# Editing a minibinder against a DsbA family oxidoreductase

This site on an alphaproteobacterial DsbA family oxidoreductase posed a mixed chemical problem. Valine, phenylalanine and tryptophan formed a greasy patch among charged side chains, so a binder had to cover nonpolar surface while leaving nearby charges paired or in water. All structures and outcomes here were computed, and none was measured.

Target sequence: MKPELTVSVHFDLICPWCYIGKRNLDVALARLAETHPDTNVHVAWRSVQLLPETPQEGLDFQAFYAARLGSPAAVRARQSQVQAAAARAGVAIDFARIKLFPNTAMAHRLLDFAGVFGNRSQRDALLERLFAAYFNEGRDIGDFETLITLAEASGLDALGARSWAARPYAPGDDVWRRLGSGVPLYEVKDQAAISGAQGPKILYDMMCAAIAENRMAVSVPVA

Starting binder, 90 residues: NEWKEFRKFLKKLLEILEEEIENGDPEKKEEFKELLELFIMLLKEYRKLEKEDEDDDDKDDDDEETEEKMEKIREFAYEVYDEVIELKKQ

Predicted structure:
């Protein structure tokens, strides 16, 4: 029986740091597979909707962020900061293509659909396609037909996806709120939570520590 | 156990849906049929998990992925139930 490790990641799809954080986790997991090949790793993606009041049709991207950050110049400065961090992590983000700030509820619902009606490979493919569709291609990931196209491209049943995607949904794991942290938030049993898109080494070290603690806890008799 | 309790809930939900389709308000019949279709999709996935659990006696004492999938199935089933109850109140 192989040891098992679960990594929980709280995320939203409009968060570019979550996309960078997914890349960093992928790198850390690849390293862990080399150094701990006998450990079975499960990544539990925990849906968060950071801005649930976003209209179903979305908002104009530039107007939304200019209002939120105070000026178009502040938006450009923040985008440059994010693009530099993305480049260092090997993630392509093209803010110039993004016209719409989306409501992400349906996209999160579709990820839940993939978790019930798909397999791990299909769910992982959908998650990557959602981030890429938004950040690389500037597609509206709040649009129903766009989401069904992405589900089908990920190998999911399109009729099932249509049946479930538009149903009322409120993503709800409030661990990130209780900890006072934003997203991404990484949690592993018996380790301090990691907030933000931390580098692959930090994530790798956390997973190694969790594996070591689990082996010690299983071996210790209760007096 | 958790399987037994959830099975009881699923049976109850099916009975409610069948009763409303057969003997309920005729104006709501198509809406209850749509909810039944969603419920049947969930039942198929539940039965797959139940069968896999029966067949895998060495693997699953600690299978976090199976537990996560079952939790999502329960969440979806509770959503269908809530919609059934709300539709009955109309």
């Amino acid at each position: 029986m192989k040891p098992e490790l679960t990594v929980s990641v709280h995320f939203d799809l409009i968060c570019p740091w979550c996309y960078i954080g997914k890349r960093n986790l992928d790198v850390a997991l690849a390293r862990l597979a080399e150094t701990h090949p006998d450990t079975n790793v499960h990544v539990a993606w925990r849906s968060v909707q950071l801005l649930p009041e976003t209209p179903q049709e979305g908002l104009d991207f530039q107007a939304f962020y200019a209002a939120r950050l105070g000026s178009p110049a502040a938006v450009r400065a923040r985008q440059s900061q994010v693009q530099a961090a993305a480049a260092r992590a090997g993630v392509a983000i093209d803010f110039a293509r993004i016209k719409l700030f989306p409501n992400t509820a349906m996209a999160h619902r579709l990820l839940d659909f993939a978790g019930v009606f798909g397999n791990r490979s299909q769910r992982d493919a959908l998650l990557e396609r959602l981030f890429a569709a938004y950040f690389n291609e500037g597609r509206d990931i709040g649009d129903f037909e766009t989401l069904i196209t992405l589900a089908e491209a990920s190998g999911l049943d399109a009729l099932g996806a249509r049946s479930w995607a538009a149903r009322p949904y409120a993503p709800g794991d409030d661990v990130w709120r209780r900890l006072g942290s934003g997203v991404p938030l990484y949690e592993v049993k018996d380790q301090a939570a990691i907030s933000g898109a931390q580098g692959p080494k930090i994530l790798y070290d956390m997973m190694c520590a969790a594996i070591a603690e689990n082996r010690m806890a299983v071996s210790v008799p209760v007096a | 156990n958790e399987w037994k309790e959830f099975r009881k809930f699923l049976k109850k939900l099916l009975e409610i849906l069948e009763e409303e389709i057969e003997n309920g308000d005729p104006e709501k019949k198509e809406e209850f049929k749509e909810l039944l279709e969603l419920f049947i999709m969930l039942l198929k996935e539940y039965r797959k998990l139940e069968k896999e659990d029966e067949d895998d006696d060495d693997k699953d004492d600690d299978d976090e992925e199976t537990e996560e999938k079952m939790e999502k199935i329960r969440e979806f089933a509770y959503e269908v139930y809530d919609e059934v109850i709300e539709l009955k109140k109309q």

The binder initially met the target through its second and third helices. Each trial edited the working design, meaning the best binder so far.

## Trial 1: Asp57Glu and Ile73Ala

Binder Asp57, in a loop, had no lasting target contact, while Ile73 in helix 3 rested against target Val116. The variant was predicted to bind far worse and could not be placed reliably. Alanine may have removed useful nonpolar bulk, although neither edit was tested alone.

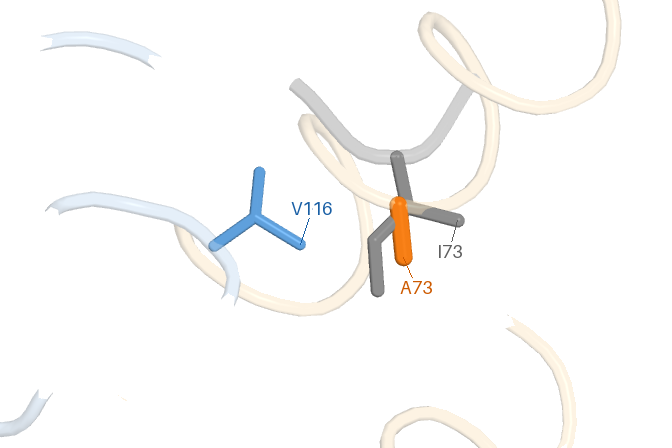
Ile73Ala beside target Val116, with the old side chain gray, the new one orange and target residues blue. Throughout, dashed lines are the polar contacts of just the one model drawn; a bond that most other predictions lack is treated as absent in the text.

## Trial 2: Leu42His and Glu45Asp

In binder helix 2, Leu42 touched target Phe117 and Trp164, and Glu45 touched target Val116 and Phe117. The pair greatly underperformed in silico, leaving no trustworthy contacts. Polar histidine may have suited the aromatic patch poorly, and aspartate may have fallen short of it.

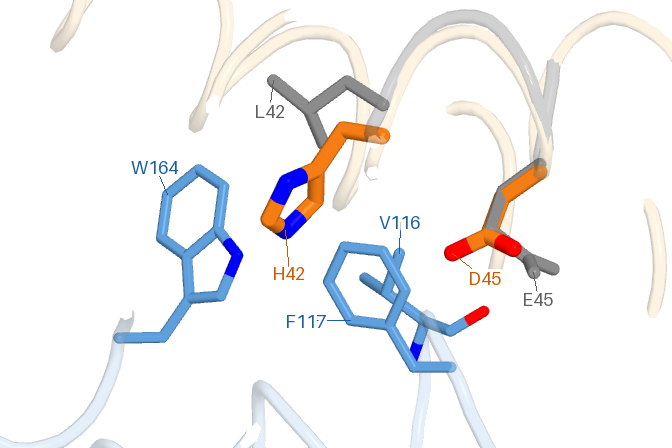
Leu42His and Glu45Asp overlaid on the earlier pose, near target Val116, Phe117 and Trp164.

## Trial 3: Leu38Pro and Val80Arg

Binder Leu38 in helix 2 lay against target Ser163, Trp164 and Arg167; Val80 in helix 3 grazed that tryptophan. By the model, the variant was much less likely to bind, and its position was uncertain. Proline could have distorted the helix, or arginine could have repelled the target's arginines.

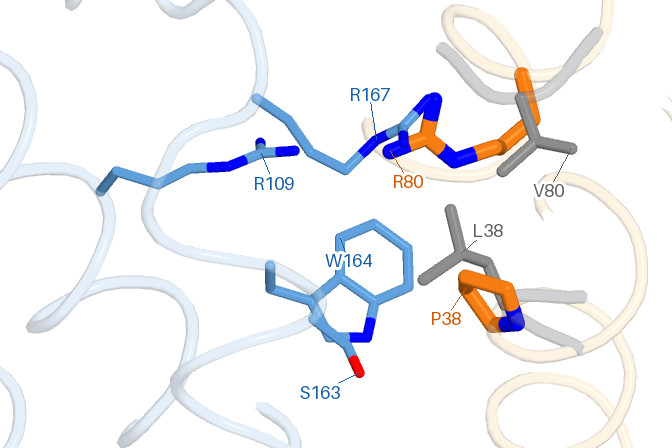
Leu38Pro and Val80Arg overlaid on the earlier pose, near target Arg109, Ser163, Trp164 and Arg167.

## Trial 4: Leu38Ile and Glu64Arg

Binder Leu38, beside target Trp164, changed together with helix 3's Glu64, which touched target Glu4 and Thr6 and made a backbone hydrogen bond to the former. The edits were computed to be strongly unfavorable, with no dependable binding geometry. Isoleucine branches nearer the backbone than leucine and perhaps fitted poorly, but this trial could not separate the edits.

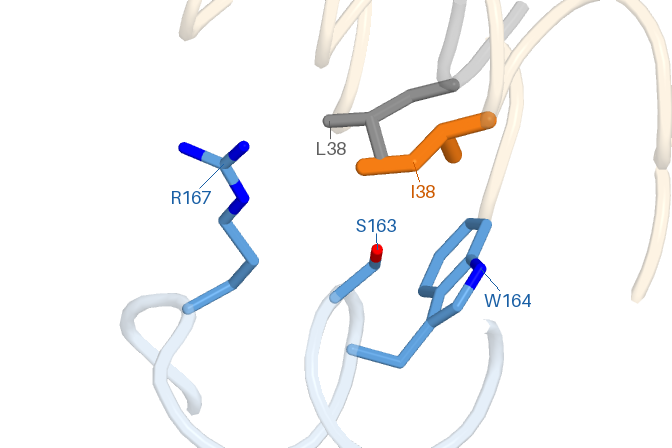
Leu38Ile beside target Ser163, Trp164 and Arg167.

## Trial 5: Lys72Gly and Val80Ala

In binder helix 3, Lys72 formed a salt bridge with target Asp112 and touched target Val116, while Val80 brushed target Trp164. Predicted binding was far worse, and no convincing complex emerged. Glycine cannot form that bridge and tends to loosen helices, so either effect may have contributed.

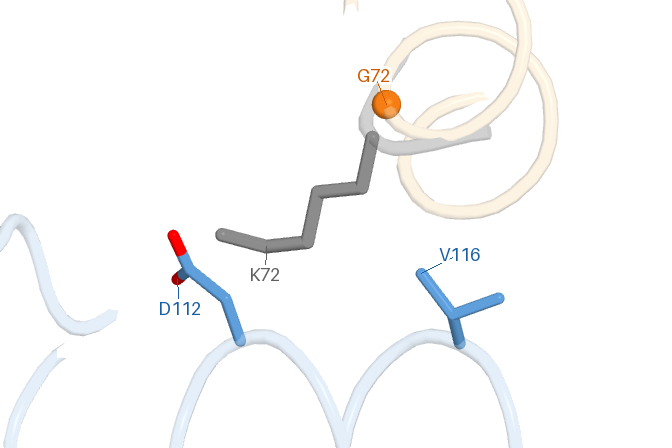
Lys72Gly overlaid on the earlier pose, near target Asp112 and Val116.

## Trial 6: Leu35Gln and Glu64Arg

Binder Leu35 in helix 2 skimmed target Arg167, and Glu64 lay against target Glu4 and Thr6. The variant performed about the same in silico, so the starting binder remained the working design.

Neither new residue kept a steady contact. The binder shifted, bringing its Glu34, Glu37 and Leu38 onto target Leu159 while losing some packing against target Trp164 and Arg167. These changes may have offset each other.

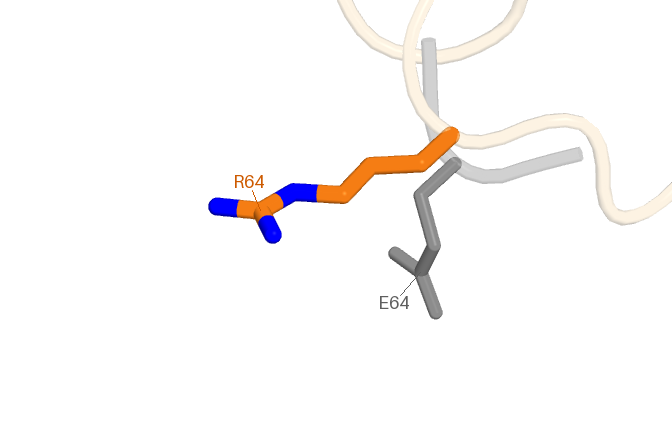
Glu64Arg, with the old binder overlaid on the new pose and no target residue close enough to draw.

## Trial 7: Leu42Arg and Phe76Asn

Binder Leu42 touched target Phe117 and Trp164. Phe76, in binder helix 3, touched both of those plus target Arg109, Asp112, Phe113 and Val116. The replacements underperformed by a wide margin in silico, without a reliable placement. Two polar side chains probably made a poor cover for the greasy patch.

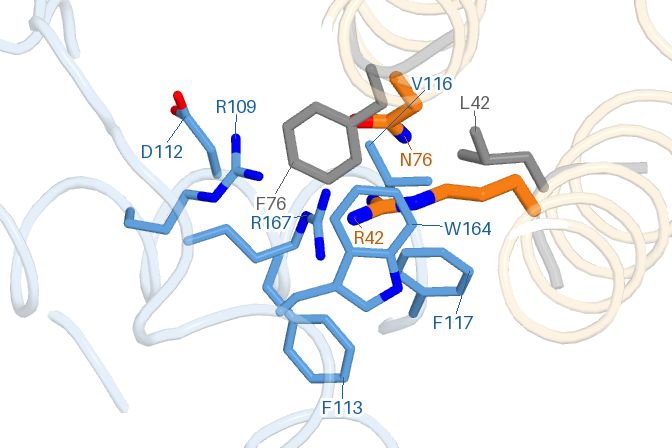
Phe76Asn and Leu42Arg overlaid on the earlier pose, near target Phe113, Val116, Phe117 and Trp164.

## Trial 8: Leu42Trp and Phe76Leu

The same binder positions, both against target Phe117 and Trp164, received hydrophobic replacements. This variant was predicted to bind far worse, and its contacts were unresolved. Greasiness alone was apparently insufficient: tryptophan may have crowded the interface, or leucine may have underfilled the ring's space.

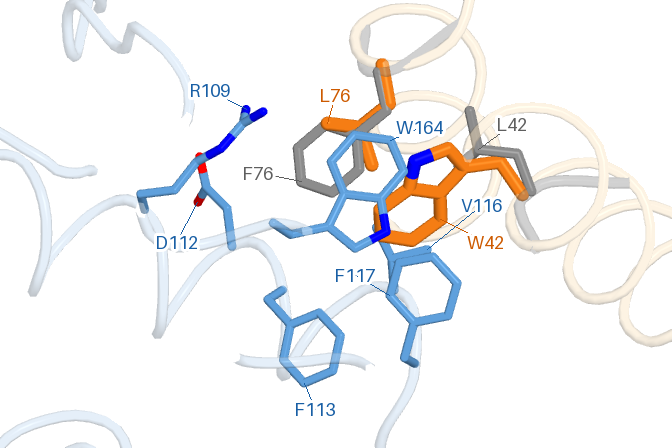
Phe76Leu and Leu42Trp overlaid on the earlier pose, near target Phe113, Val116, Phe117 and Trp164.

## Trial 9: Leu38Phe and Lys72Asp

Binder Leu38 met target Ser163, Trp164 and Arg167, while Lys72 paired with target Asp112. Binding became much less likely, by the model, with no credible arrangement. The ring may have been too bulky, and the charge reversal could have turned attraction into repulsion.

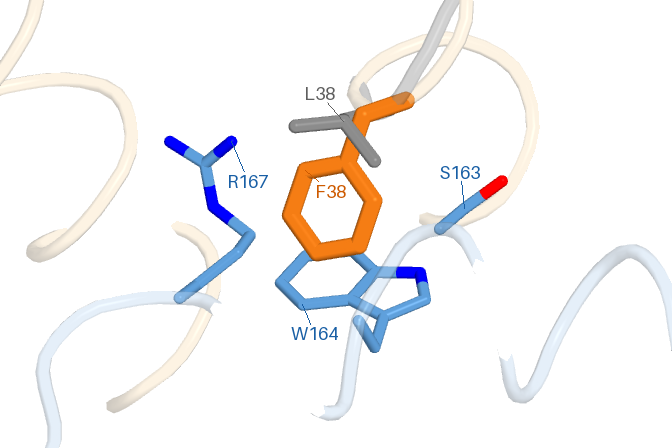
Leu38Phe overlaid on the earlier pose, near target Ser163, Trp164 and Arg167.

## Trial 10: Glu22Lys and Glu83Asp

Binder Glu22 in helix 1 had no regular target partner; Glu83 in helix 3 formed a salt bridge with target Arg167. The variant outperformed the working design in silico, and both edits were carried forward.

Binder Lys22 stayed out of contact, Asp83 kept the bridge, and Glu79 also paired with target Arg167. Binder Glu64 traded its contacts with target Glu4 for a hydrogen bond to target Thr6. The shorter acid may have let two carboxylates share one arginine, although Lys22 could also have helped indirectly.

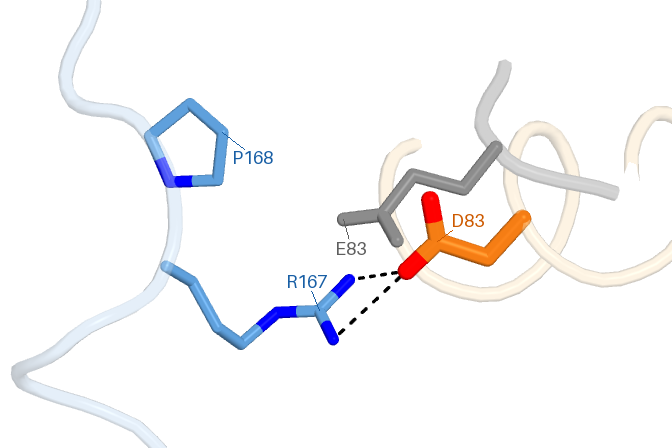
Glu83Asp beside target Arg167 and Pro168.

## Trial 11: Asp63Ala and Glu65Phe

In binder helix 3, Asp63 sat near the like charge of target Glu4, while Glu65 touched target His42 and formed a salt bridge with target Arg120. The edits were computed to be favorable and joined the working design.

Binder Ala63 only grazed target Glu4, and Phe65 spread across target His42, Asn119 and Arg120. Binder Asp62 took over the bridge, while Glu64 left target Thr6 to lie against target His42, near target Glu4. Broader packing or the removal of an acid could explain the gain.

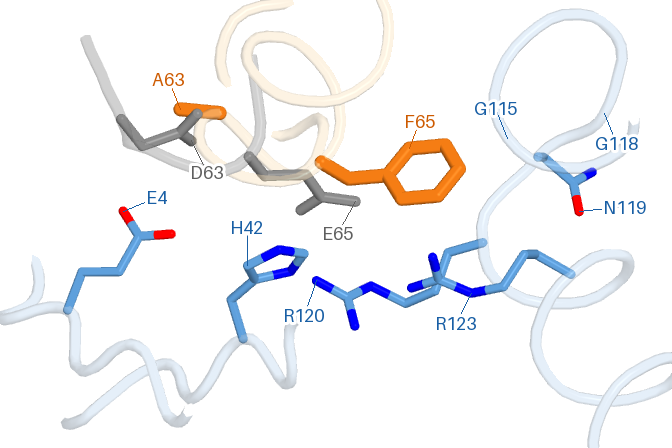
Glu65Phe and Asp63Ala near target Glu4, His42, Asn119, Arg120 and Arg123.

## Trial 12: Met41Tyr and Asp83Pro

Binder Met41 in helix 2 nestled against target Phe117, Gly160 and Trp164, and Asp83 paired with target Arg167. Far worse binding was predicted, and the binder's placement became unclear. Tyrosine may have been too rigid for methionine's space, while proline removed a charge and could have strained helix 3.

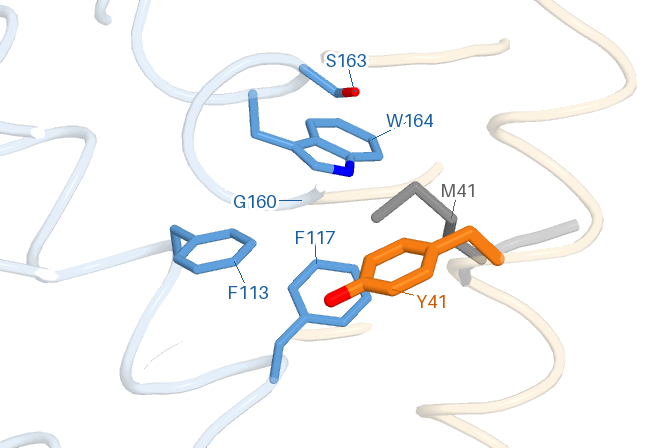
Met41Tyr overlaid on the earlier pose, near target Phe117, Gly160 and Trp164.

## Trial 13: Gly24Ala and Glu64Arg

Binder Gly24, in a loop, lacked a steady target contact. Binder Glu64 touched target His42, close to the negative charge of target Glu4. The variant was predicted to bind better and became the working design.

Binder Ala24 gained no contact, and Arg64 still touched target His42. Binder Glu68 gained packing against that histidine but lost its bridge to target Arg123. Relief of repulsion was a plausible reason. However, Glu64Arg had accompanied a large loss and a tie earlier, so its partner edits or the surrounding sequence probably mattered.

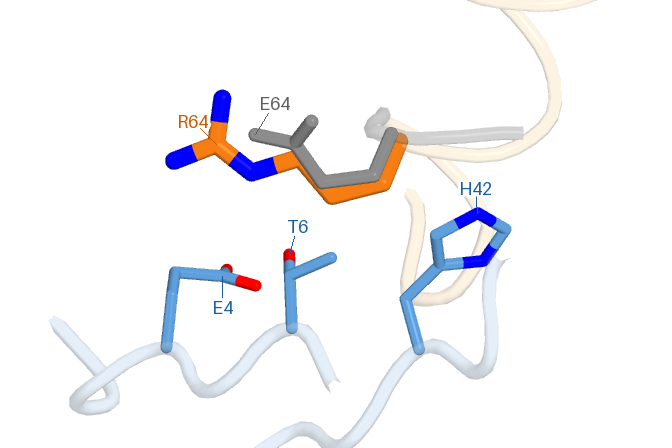
Glu64Arg near target Glu4, Thr6 and His42.

## Trial 14: Asp55Lys and Lys88Val

Neither binder Asp55 in helix 2 nor Lys88 in helix 3 consistently touched the target. Predicted binding was essentially unchanged, and the edits were not kept. The new residues also stayed off the interface, which probably explained the tie.

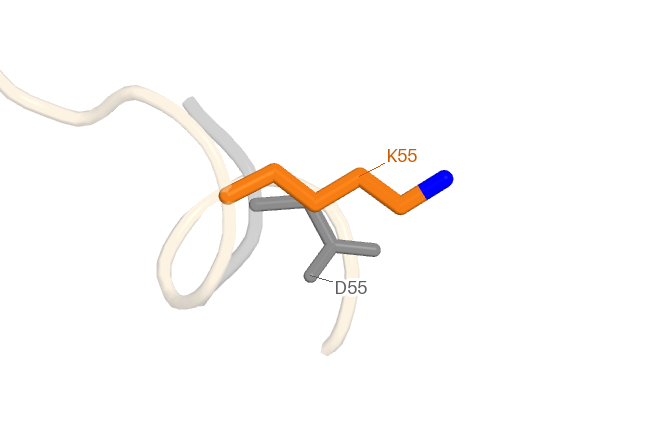
Asp55Lys, with no target residue close enough to draw.

## Trial 15: Arg64Lys and Glu68Gly

In binder helix 3, Arg64 and Glu68 both touched target His42; Glu68 also hydrogen-bonded to it and lay against target Ala44. The pair was computed to be strongly unfavorable and was dropped.

Binder Lys64 retained the histidine contact, but Gly68 held none, and Phe65 lost packing against target Arg123. Losing the glutamate seemed the likelier cause, though it was not isolated.

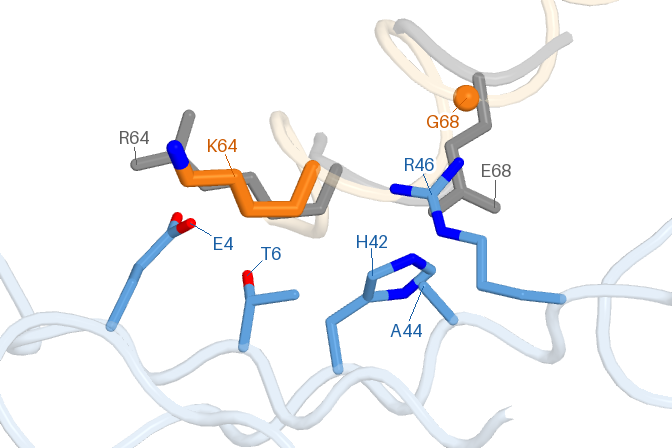
Arg64Lys and Glu68Gly near target Glu4, Thr6, His42, Ala44 and Arg46.

## The resulting design

The best design came from trial 13 and carried Glu22Lys, Gly24Ala, Asp63Ala, Glu64Arg, Glu65Phe and Glu83Asp. It far outperformed the starting binder in silico, with a confidently predicted interface.

Final sequence: NEWKEFRKFLKKLLEILEEEIKNADPEKKEEFKELLELFIMLLKEYRKLEKEDEDDDDKDDDARFTEEKMEKIREFAYEVYDDVIELKKQ

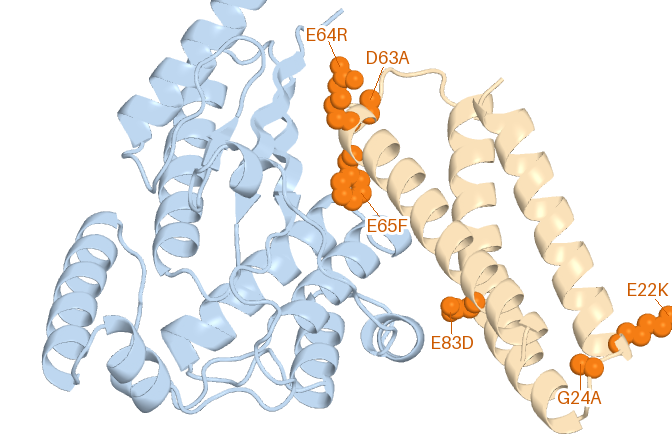
The final complex, with the target pale blue, the binder pale orange and side chains that differ from the start as orange spheres.

## What this target wants from a binder

Because edits came in pairs, preferences at single positions remained inferences. The predictions favored a closely fitted hydrophobic center: binder Leu38, Met41, Leu42 and Phe76 over the patch around target Phe117 and Trp164.

Around it, they favored complementary polar groups: binder Lys72 facing target Asp112, acids at binder positions 79 and 83 facing target Arg167, binder Asp62 facing target Arg120, and binder Glu68 hydrogen-bonding to target His42. An aromatic ring at binder position 65 and nonacidic residues at 63 and 64 accompanied predicted gains.

The predictions argued against making the central side chains polar or reshaping them, trimming binder Ile73, and putting glycine or proline into the contacting helices.